How does an antibody grip a surface where charged, polar and nonpolar groups sit side by side? The target, a ribbon-helix-helix domain-containing protein, presents a helix bearing arginines and glutamines, followed by a short loop with exposed backbone. Burying such groups strips away their water, a cost the binder must repay.

The target sequence: MTANRKRSVTIRGHRTSFSVEDAFWTCLRQMARQRGISLSALIADIDKDRDESDNLSSRLRLAVLDWALAGRNGETDPFNSPDRTA

The starting antibody Fv: VH: EVQLVESGGGVVQPGRSLRLSCAASGFTFSDYFMHWVRQAPGKGPEWVAVIDQDGSDDHSADSVKGRFTISRDNSFNTLYLQMNSLGPEDTAVYYCARESLLMSGNRKVIALEFWGQGTLVTVSS VL: QSVLTQPPSVSGAPGQRVTISCTGSSSNIGAGVGVHWYQQLPGRAPKLLIFDNNKRASGVPDRFSGSKSGTSASLAITGLQTEDEAYYYCQSYDLILDAEVFGGGTKVTVL

Co-folded model of the target and the binder:
């Protein structure tokens, strides 16, 4: 079962806490790897864009959703398909 | 030239601890995700752990979770693996590997591009 | 054992073609995750040979090629040469394990 787990990262010198399920956490890791940045840098980037009325946990889940929808061809689709040359 | 040099391997008794080091040079160490990968004699490689650029996140294989800890010191360009509660199943050559983003057409893909020569850990009574 | 399955050995005469299969599952290769291939000479670390299914790493001759279909991948070596005698490993990422996963390796023997 996927549990909603409390997580902490340091963003711009401050410990920041939020809660996300393991599946979202895994996606955030892959998003960071694909961008070539640290997980804390990814979360900081997402945090700076959110409305002050938004919950950080909710914004992170939405960022994962946007990433998954925009790149439904990126992780499991044509980016990884071998014979797309020429 | 990218260089990765592992050290700290040796022969230890079951239940003991060992700390491996990987000295990095020829690239900006703090820009890269780093991995440990091990290879038991006569077997294929087994991924052990990964740590991101600033150490804000790390993750390890289920087989070593709770026993092994990956860490890095960017001021000394060094990657570490703390191995506790070692058993015979941990006997392997341990490699340090750099994760790279390689161009594949118009996109970038993740690969373990550079590997050190490894350090042997033998766990036996 | 290894998450990805490879035959333990294949062999061919110089000049011939050999292929190496790599079978995964729906959580790795079958999820569209790219497959990498490594060559390992005796006493040496693995060296990246093919990445993202069919792209050759720098300096790799064009007699090495790769492909992927469904939950499986294949490495082909044409014009087999004596220096190609080595172990070859496939590697992918598993979405459920959140782990890099490797095959058990295939020994290529040049007859």
């Amino acid at each position: 079962m996927t549990a909603n787990r409390k997580r902490s990262v340091t963003i711009r010198g401050h410990r920041t806490s939020f809660s996300v399920e393991d599946a979202f956490w895994t996606c955030l890791r892959q998003m960071a790897r694909q961008r070539g940045i640290s997980l804390s840098a990814l979360i900081a980037d997402i945090d700076k864009d959110r409305d002050e009325s938004d919950n950080l946990s909710s914004r992170l889940r939405l960022a994962v959703l946007d990433w998954a929808l925009a790149g439904r061809n990126g992780e499991t689709d044509p980016f990884n398909s071998p014979d797309r040359t020429a | 030239e990218v260089q990765l040099v592992e050290s700290g391997g040796g022969v230890v008794q079951p239940g003991r601890s060992l700390r491996l080091s990987c000295a990095a040079s020829g690239f900006t160490f703090s820009d890269y995700f780093m991995h440990w990968v091990r290879q038991a004699p006569g077997k294929g490689p087994e991924w052990v752990a990964v740590i991101d650029q600033d150490g804000s996140d790390d993750h390890s294989a289920d087989s070593v979770k709770g026993r092994f800890t990956i860490s890095r010191d960017n001021s000394f360009n060094t990657l570490y693996l703390q191995m506790n509660s070692l058993g015979p199943e941990d006997t392997a050559v341990y490699y340090c590997a750099r994760e790279s983003l390689l161009m594949s057409g118009n996109r970038k893909v993740i690969a373990l591009e550079f590997w050190g020569q490894g350090t042997l850990v033998t766990v036996s009574s | 054992q290894s998450v990805l399955t490879q035959p333990p050995s294949v062999s061919g005469a110089p000049g011939q073609r050999v292929t190496i299969s790599c079978t995964g599952s729906s959580s790795n290769i079958g999820a569209g995750v790219g497959v990498h291939w490594y060559q390992q000479l005796p006493g040496r670390a693995p060296k990246l040979l093919i990445f993202d299914n069919n792209k050759r790493a720098s300096g790799v001759p064009d007699r090495f090629s790769g492909s992927k279909s469904g939950t499986s991948a294949s490495l082909a070596i044409t014009g087999l040469q004596t220096e190609d005698e080595a172990y070859y490993y496939c590697q992918s990422y598993d979405l459920i394990l959140d782990a890099e996963v490797f095959g058990g390796g295939t020994k290529v023997t040049v007859l």

All structures and outcomes here are computed rather than measured, so every binding verdict is a prediction. Numbering is sequential along each chain. Each variant is built on the incumbent, the best design so far.

We begin with heavy-chain D52E+D54F in CDR-H2, together with light-chain V33I in CDR-L1. Judged against the incumbent, this variant's predicted hold is far looser. Originally, heavy-chain D52 rests against target S38 and hydrogen-bonds to the L39 backbone, while heavy-chain D54 hydrogen-bonds to target S38 and S40. Light-chain V33 only grazes target N80. The variant cannot be placed reliably on the target. Larger side chains may crowd the serines, but we cannot assign blame to one mutation.

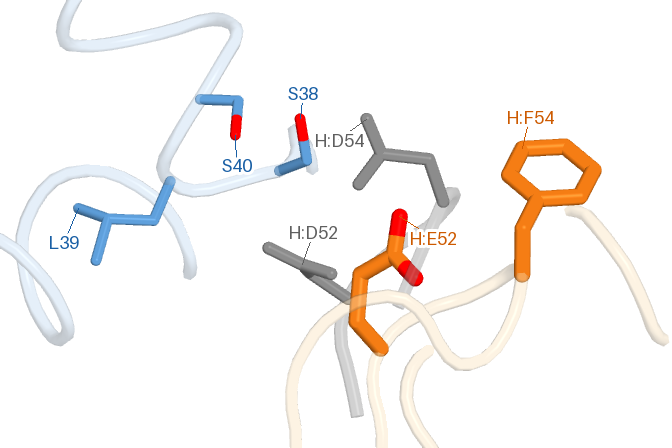
Heavy-chain D52E+D54F beside target S38, L39 and S40, with old side chains gray, new ones orange and target residues blue. In every panel, a dashed line is a polar contact in that particular model; the text counts only contacts that most of the models share.

With light-chain L95G in CDR-L3, the binder is predicted to bind less tightly. The leucine brushes target T26, whereas the glycine, in a different binding pose, brushes target Q30 and Q34. Glycine removes nonpolar surface and frees the backbone, and either effect could unsettle the loop.

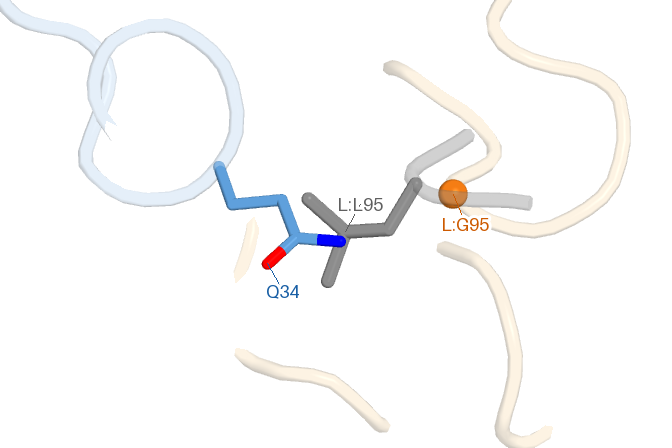
Light-chain L95G with target Q34, the old binder overlaid on the new pose.

Here is the call for heavy-chain L102I in CDR-H3: predicted binding is up. Neither isomer makes lasting contact with the target, so the contacts do not explain the gain. This variant becomes the incumbent.

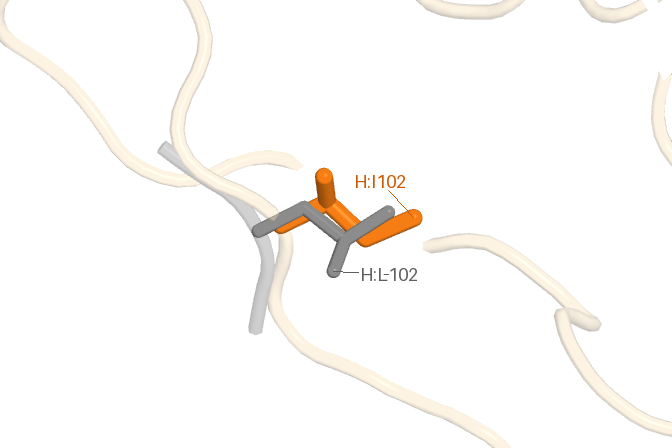
Heavy-chain L102I, with no target residue near enough to draw.

For heavy-chain D54T, we'd expect binding to be far weaker than the incumbent's. Threonine keeps neither of aspartate's hydrogen bonds to target S38 and S40. Heavy-chain D52 and S56 also lose their bonds to the target backbone at L39 and S40. A side chain that branches so near its own backbone may disturb the neighboring stretch of CDR-H2.

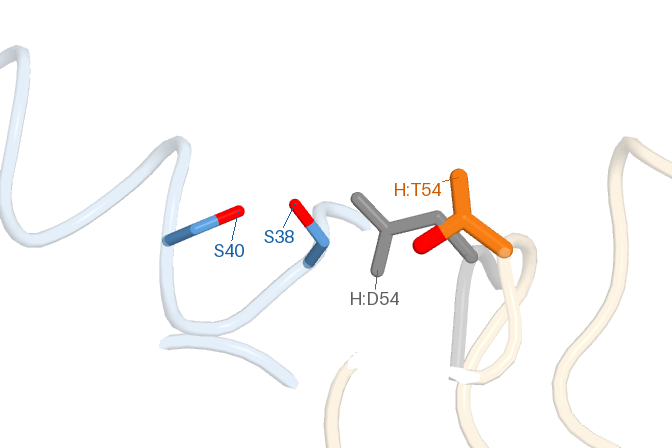
Heavy-chain D54T beside target S38 and S40.

Against the incumbent, the heavy-chain Q53K variant's modelled hold is far looser. This CDR-H2 glutamine lies against target I37 and hydrogen-bonds to the backbone of G36 and S38. Lysine retains all but the S38 bond. That modest change suggests another cost, perhaps a positive charge brought toward an arginine-rich surface.

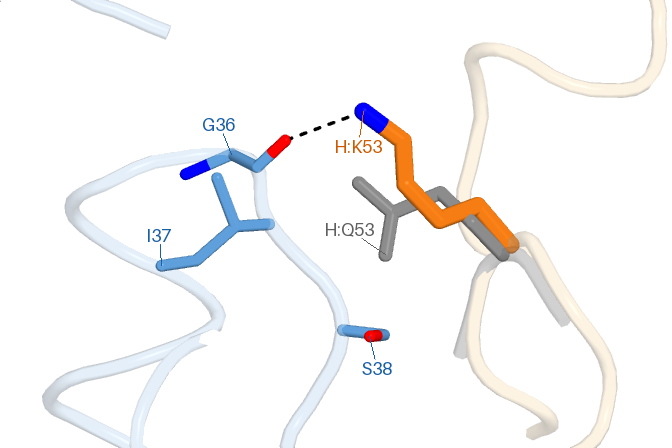
Heavy-chain Q53K beside target G36, I37 and S38.

With heavy-chain I102L+I110V and light-chain L95W, the binder is predicted to bind more tightly. In CDR-H3, position 102 returns to leucine, still without lasting contact, and V110 keeps isoleucine's contact with target R33 while giving up Q34. Light-chain position 95 goes from skimming target T26 to lying against T26, C27, Q30 and W67, and the pose shifts. The broad indole ring plausibly covers surface that leucine cannot reach, though no variant isolates its contribution. All three mutations carry forward.

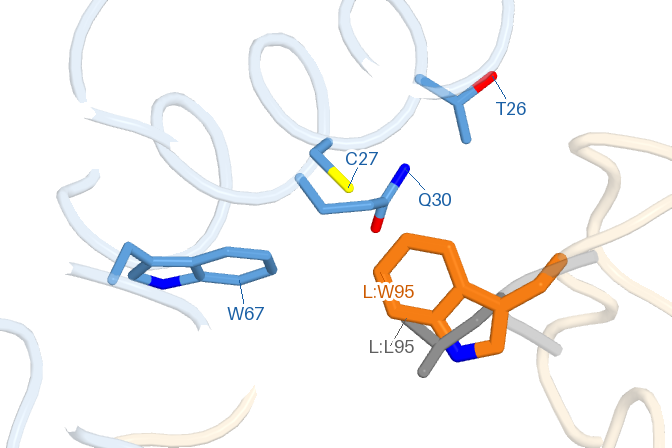
Light-chain L95W with target T26, C27, Q30 and W67.

The call for heavy-chain H59Y+K108R with light-chain D98Q: predicted binding is down. In CDR-H2, tyrosine keeps histidine's contact with target R29 and adds packing and a hydrogen bond to R33. CDR-H3 position 108, previously unengaged, now makes a backbone-to-backbone hydrogen bond with target Q34 and touches G36. In CDR-L3, however, glutamine forfeits aspartate's salt bridge to target R29 and most of its contact with T26. As the pose shifts, heavy-chain D57 and L101 and light-chain Y93 lose packing. These losses may outweigh the additions, although the mutations cannot be separated.

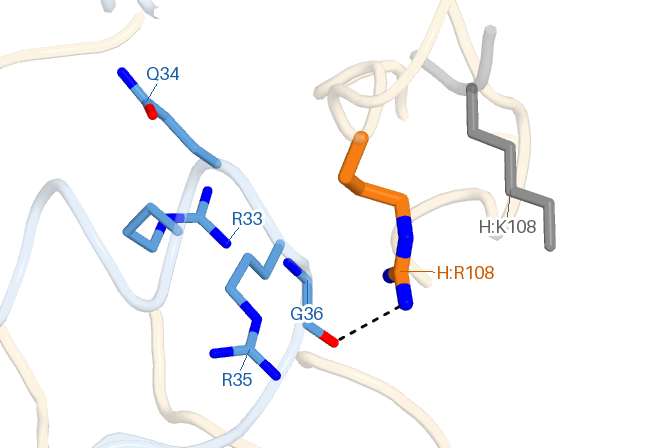
Heavy-chain K108R with target R33, Q34, R35 and G36, the old binder overlaid on the new pose.

For heavy-chain D58H in CDR-H2, we'd expect binding on par with the incumbent's. Both residues only graze target R29, which suggests that charge matters little here. The incumbent stays.

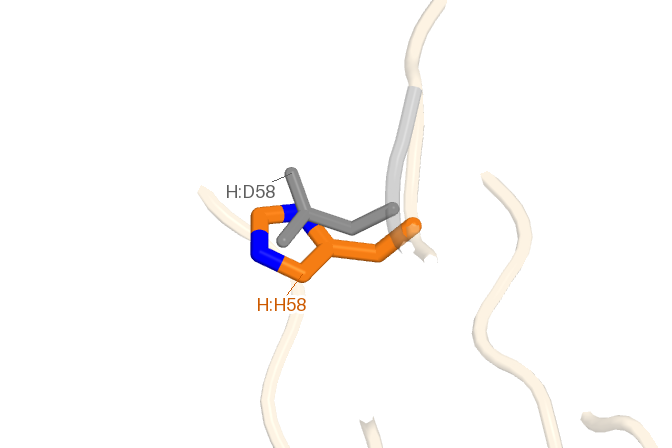
Heavy-chain D58H, with no target residue within drawing range.

Judged against the incumbent, the heavy-chain D54P variant's predicted hold is neither firmer nor looser. Proline trades the hydrogen bonds to target S38 and S40 for packing against S38. Heavy-chain S56 lets go of target S40, and heavy-chain D57 loses its packing with target R29. Those bonds therefore look dispensable in this setting. Proline's ring may support a loop shape that threonine does not, although the two are tested on different incumbents. Aspartate is retained.

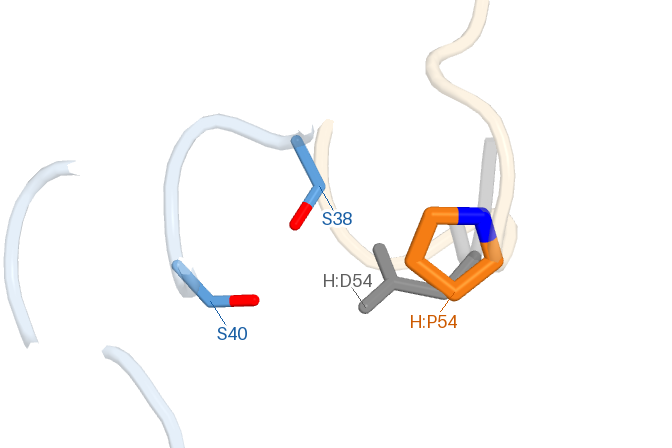
Heavy-chain D54P beside target S38 and S40.

With heavy-chain Q53P, the binder is expected to bind more tightly. Glutamine's hydrogen bonds and its contact with target I37 give way to simple packing against S38. Heavy-chain F33 gains contact with target G36, while heavy-chain S56 releases target S40 and heavy-chain D57 loses packing with target R29. Proline may stiffen the loop in a shape that fits. Since it too lacks the S38 hydrogen bond, lysine's result more likely reflects charge or fit. This variant becomes the incumbent.

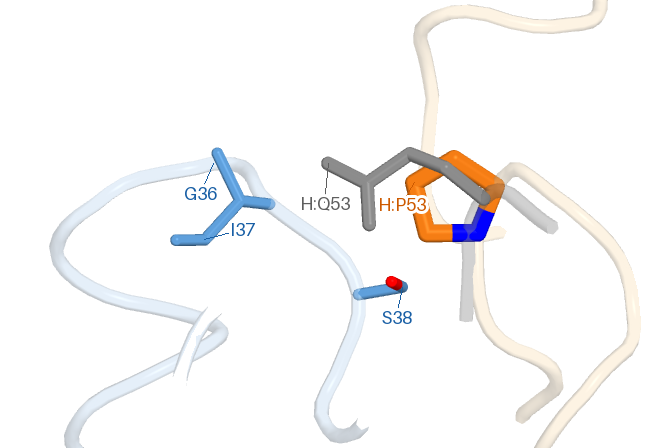
Heavy-chain Q53P beside target G36, I37 and S38.

Here is the call for light-chain E100L in CDR-L3: computed binding is sharply down. Glutamate forms a salt bridge with target R33, which leucine hardly reaches. The pose shifts, and heavy-chain F33, P53 and E99 lose packing, although heavy-chain R107 and K108 find new contacts around target Q34. The likely cost is leaving the arginine without one of its countercharges.

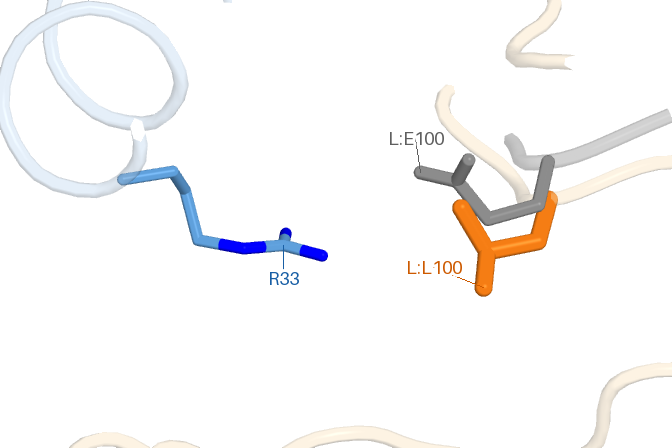
Light-chain E100L with target R33.

For heavy-chain D54L+D57M with light-chain G34N, we'd expect far weaker binding than the incumbent's. Heavy-chain D54 hydrogen-bonds to target S38, and heavy-chain D57 forms a salt bridge with target R29 while resting against L39. The CDR-L1 glycine just touches target D77. No dependable pose emerges for the variant. Replacing two CDR-H2 acids with nonpolar side chains probably suits this polar patch poorly, but the individual effects are unknown.

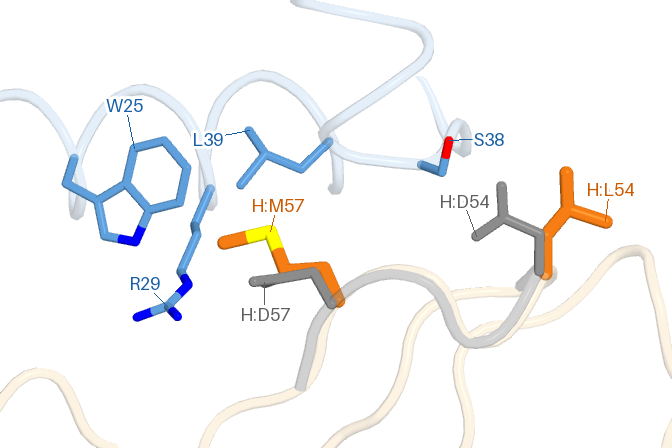
Heavy-chain D54L+D57M with target W25, R29, S38 and L39, the variant overlaid on the earlier design's pose.

Set against the incumbent, the heavy-chain D58E variant's predicted hold is about the same. The longer acid still only skims target R29, and light-chain Y93 loses its hydrogen bond to target Q30 at no evident cost. The mutation is not kept.

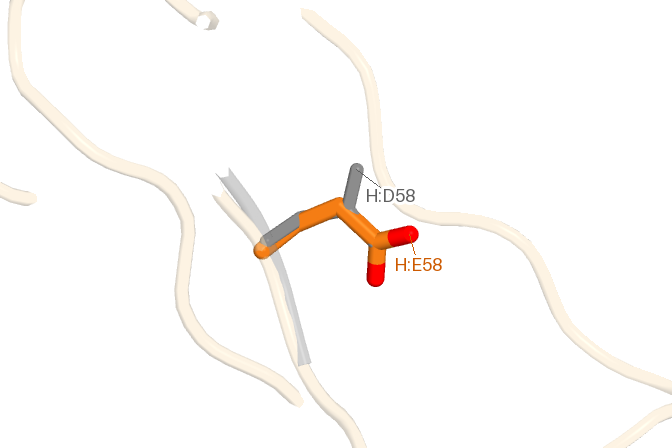
Heavy-chain D58E, with no target residue close enough to show.

With heavy-chain D52N, the binder is predicted to bind far less tightly. Aspartate sits against target S38 and hydrogen-bonds to the L39 backbone, whereas the asparagine variant yields no trustworthy pose. The side chains are nearly the same size, which points to the carboxylate. Target L39 begins a helix, where exposed backbone NH groups generally welcome a negative charge.

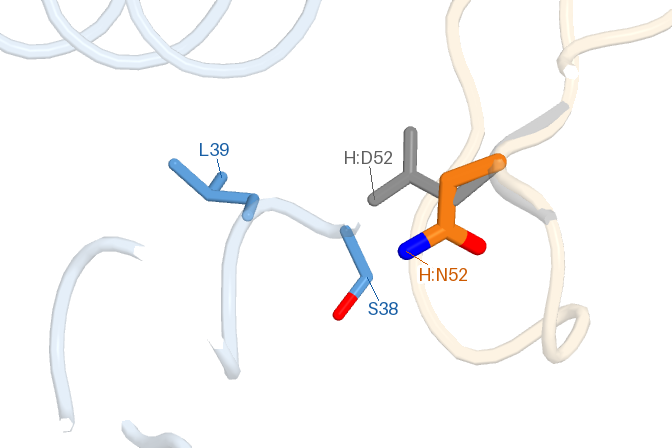
Heavy-chain D52N with target S38 and L39, the variant overlaid on the earlier design's pose.

The call for light-chain A57P in CDR-L2: predicted binding is flat. Neither residue engages the target consistently, and the incumbent stands.

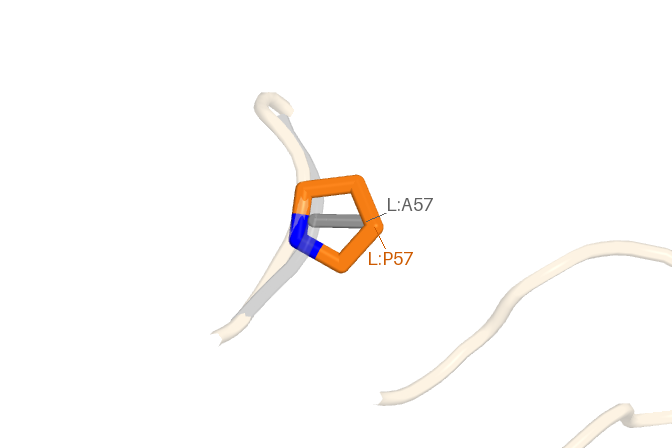
Light-chain A57P, with no target residue near enough to draw.

The best design overall carries heavy-chain Q53P+I110V and light-chain L95W. Its interface is modelled with confidence, and its predicted binding is far stronger than the starting design's.

Its sequence: VH: EVQLVESGGGVVQPGRSLRLSCAASGFTFSDYFMHWVRQAPGKGPEWVAVIDPDGSDDHSADSVKGRFTISRDNSFNTLYLQMNSLGPEDTAVYYCARESLLMSGNRKVVALEFWGQGTLVTVSS VL: QSVLTQPPSVSGAPGQRVTISCTGSSSNIGAGVGVHWYQQLPGRAPKLLIFDNNKRASGVPDRFSGSKSGTSASLAITGLQTEDEAYYYCQSYDWILDAEVFGGGTKVTVL

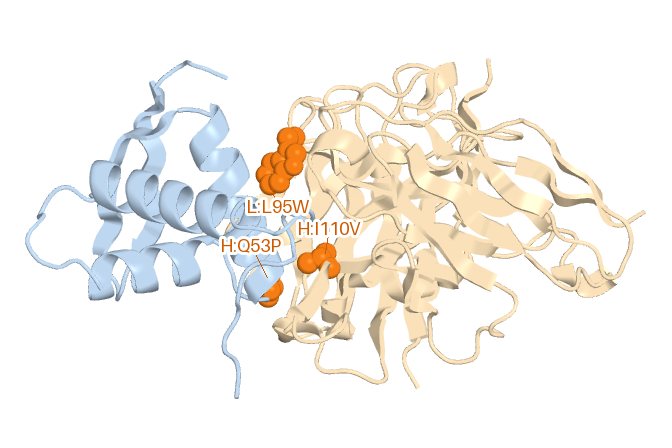
The whole final complex, with the target pale blue, the binder pale orange and side chains that differ from the start as orange spheres.

What does this target want from a binder? The predictions favor acidic partners for its arginines: heavy-chain D57 and light-chain D98 for target R29, and heavy-chain E99 and light-chain E100 for target R33. Of these, only E100 is tested alone. They also favor aspartate at heavy-chain 52, facing the target L39 backbone, followed by proline at 53 and aspartate or proline at 54.

Around these anchors, the favored design supplies close packing. Heavy-chain F33 and V110 meet target R33, light-chain Y93 meets target Q30, and light-chain W95 spreads a large aromatic ring across target T26, C27, Q30 and W67. Heavy-chain 58 and light-chain 57 tolerate the substitutions tried.

The predictions argue against neutralizing the anchoring acids, and against lysine at heavy-chain 53, threonine at heavy-chain 54 or glycine at light-chain 95. They appear to reward matched charge and loop fit more than extra hydrogen bonds.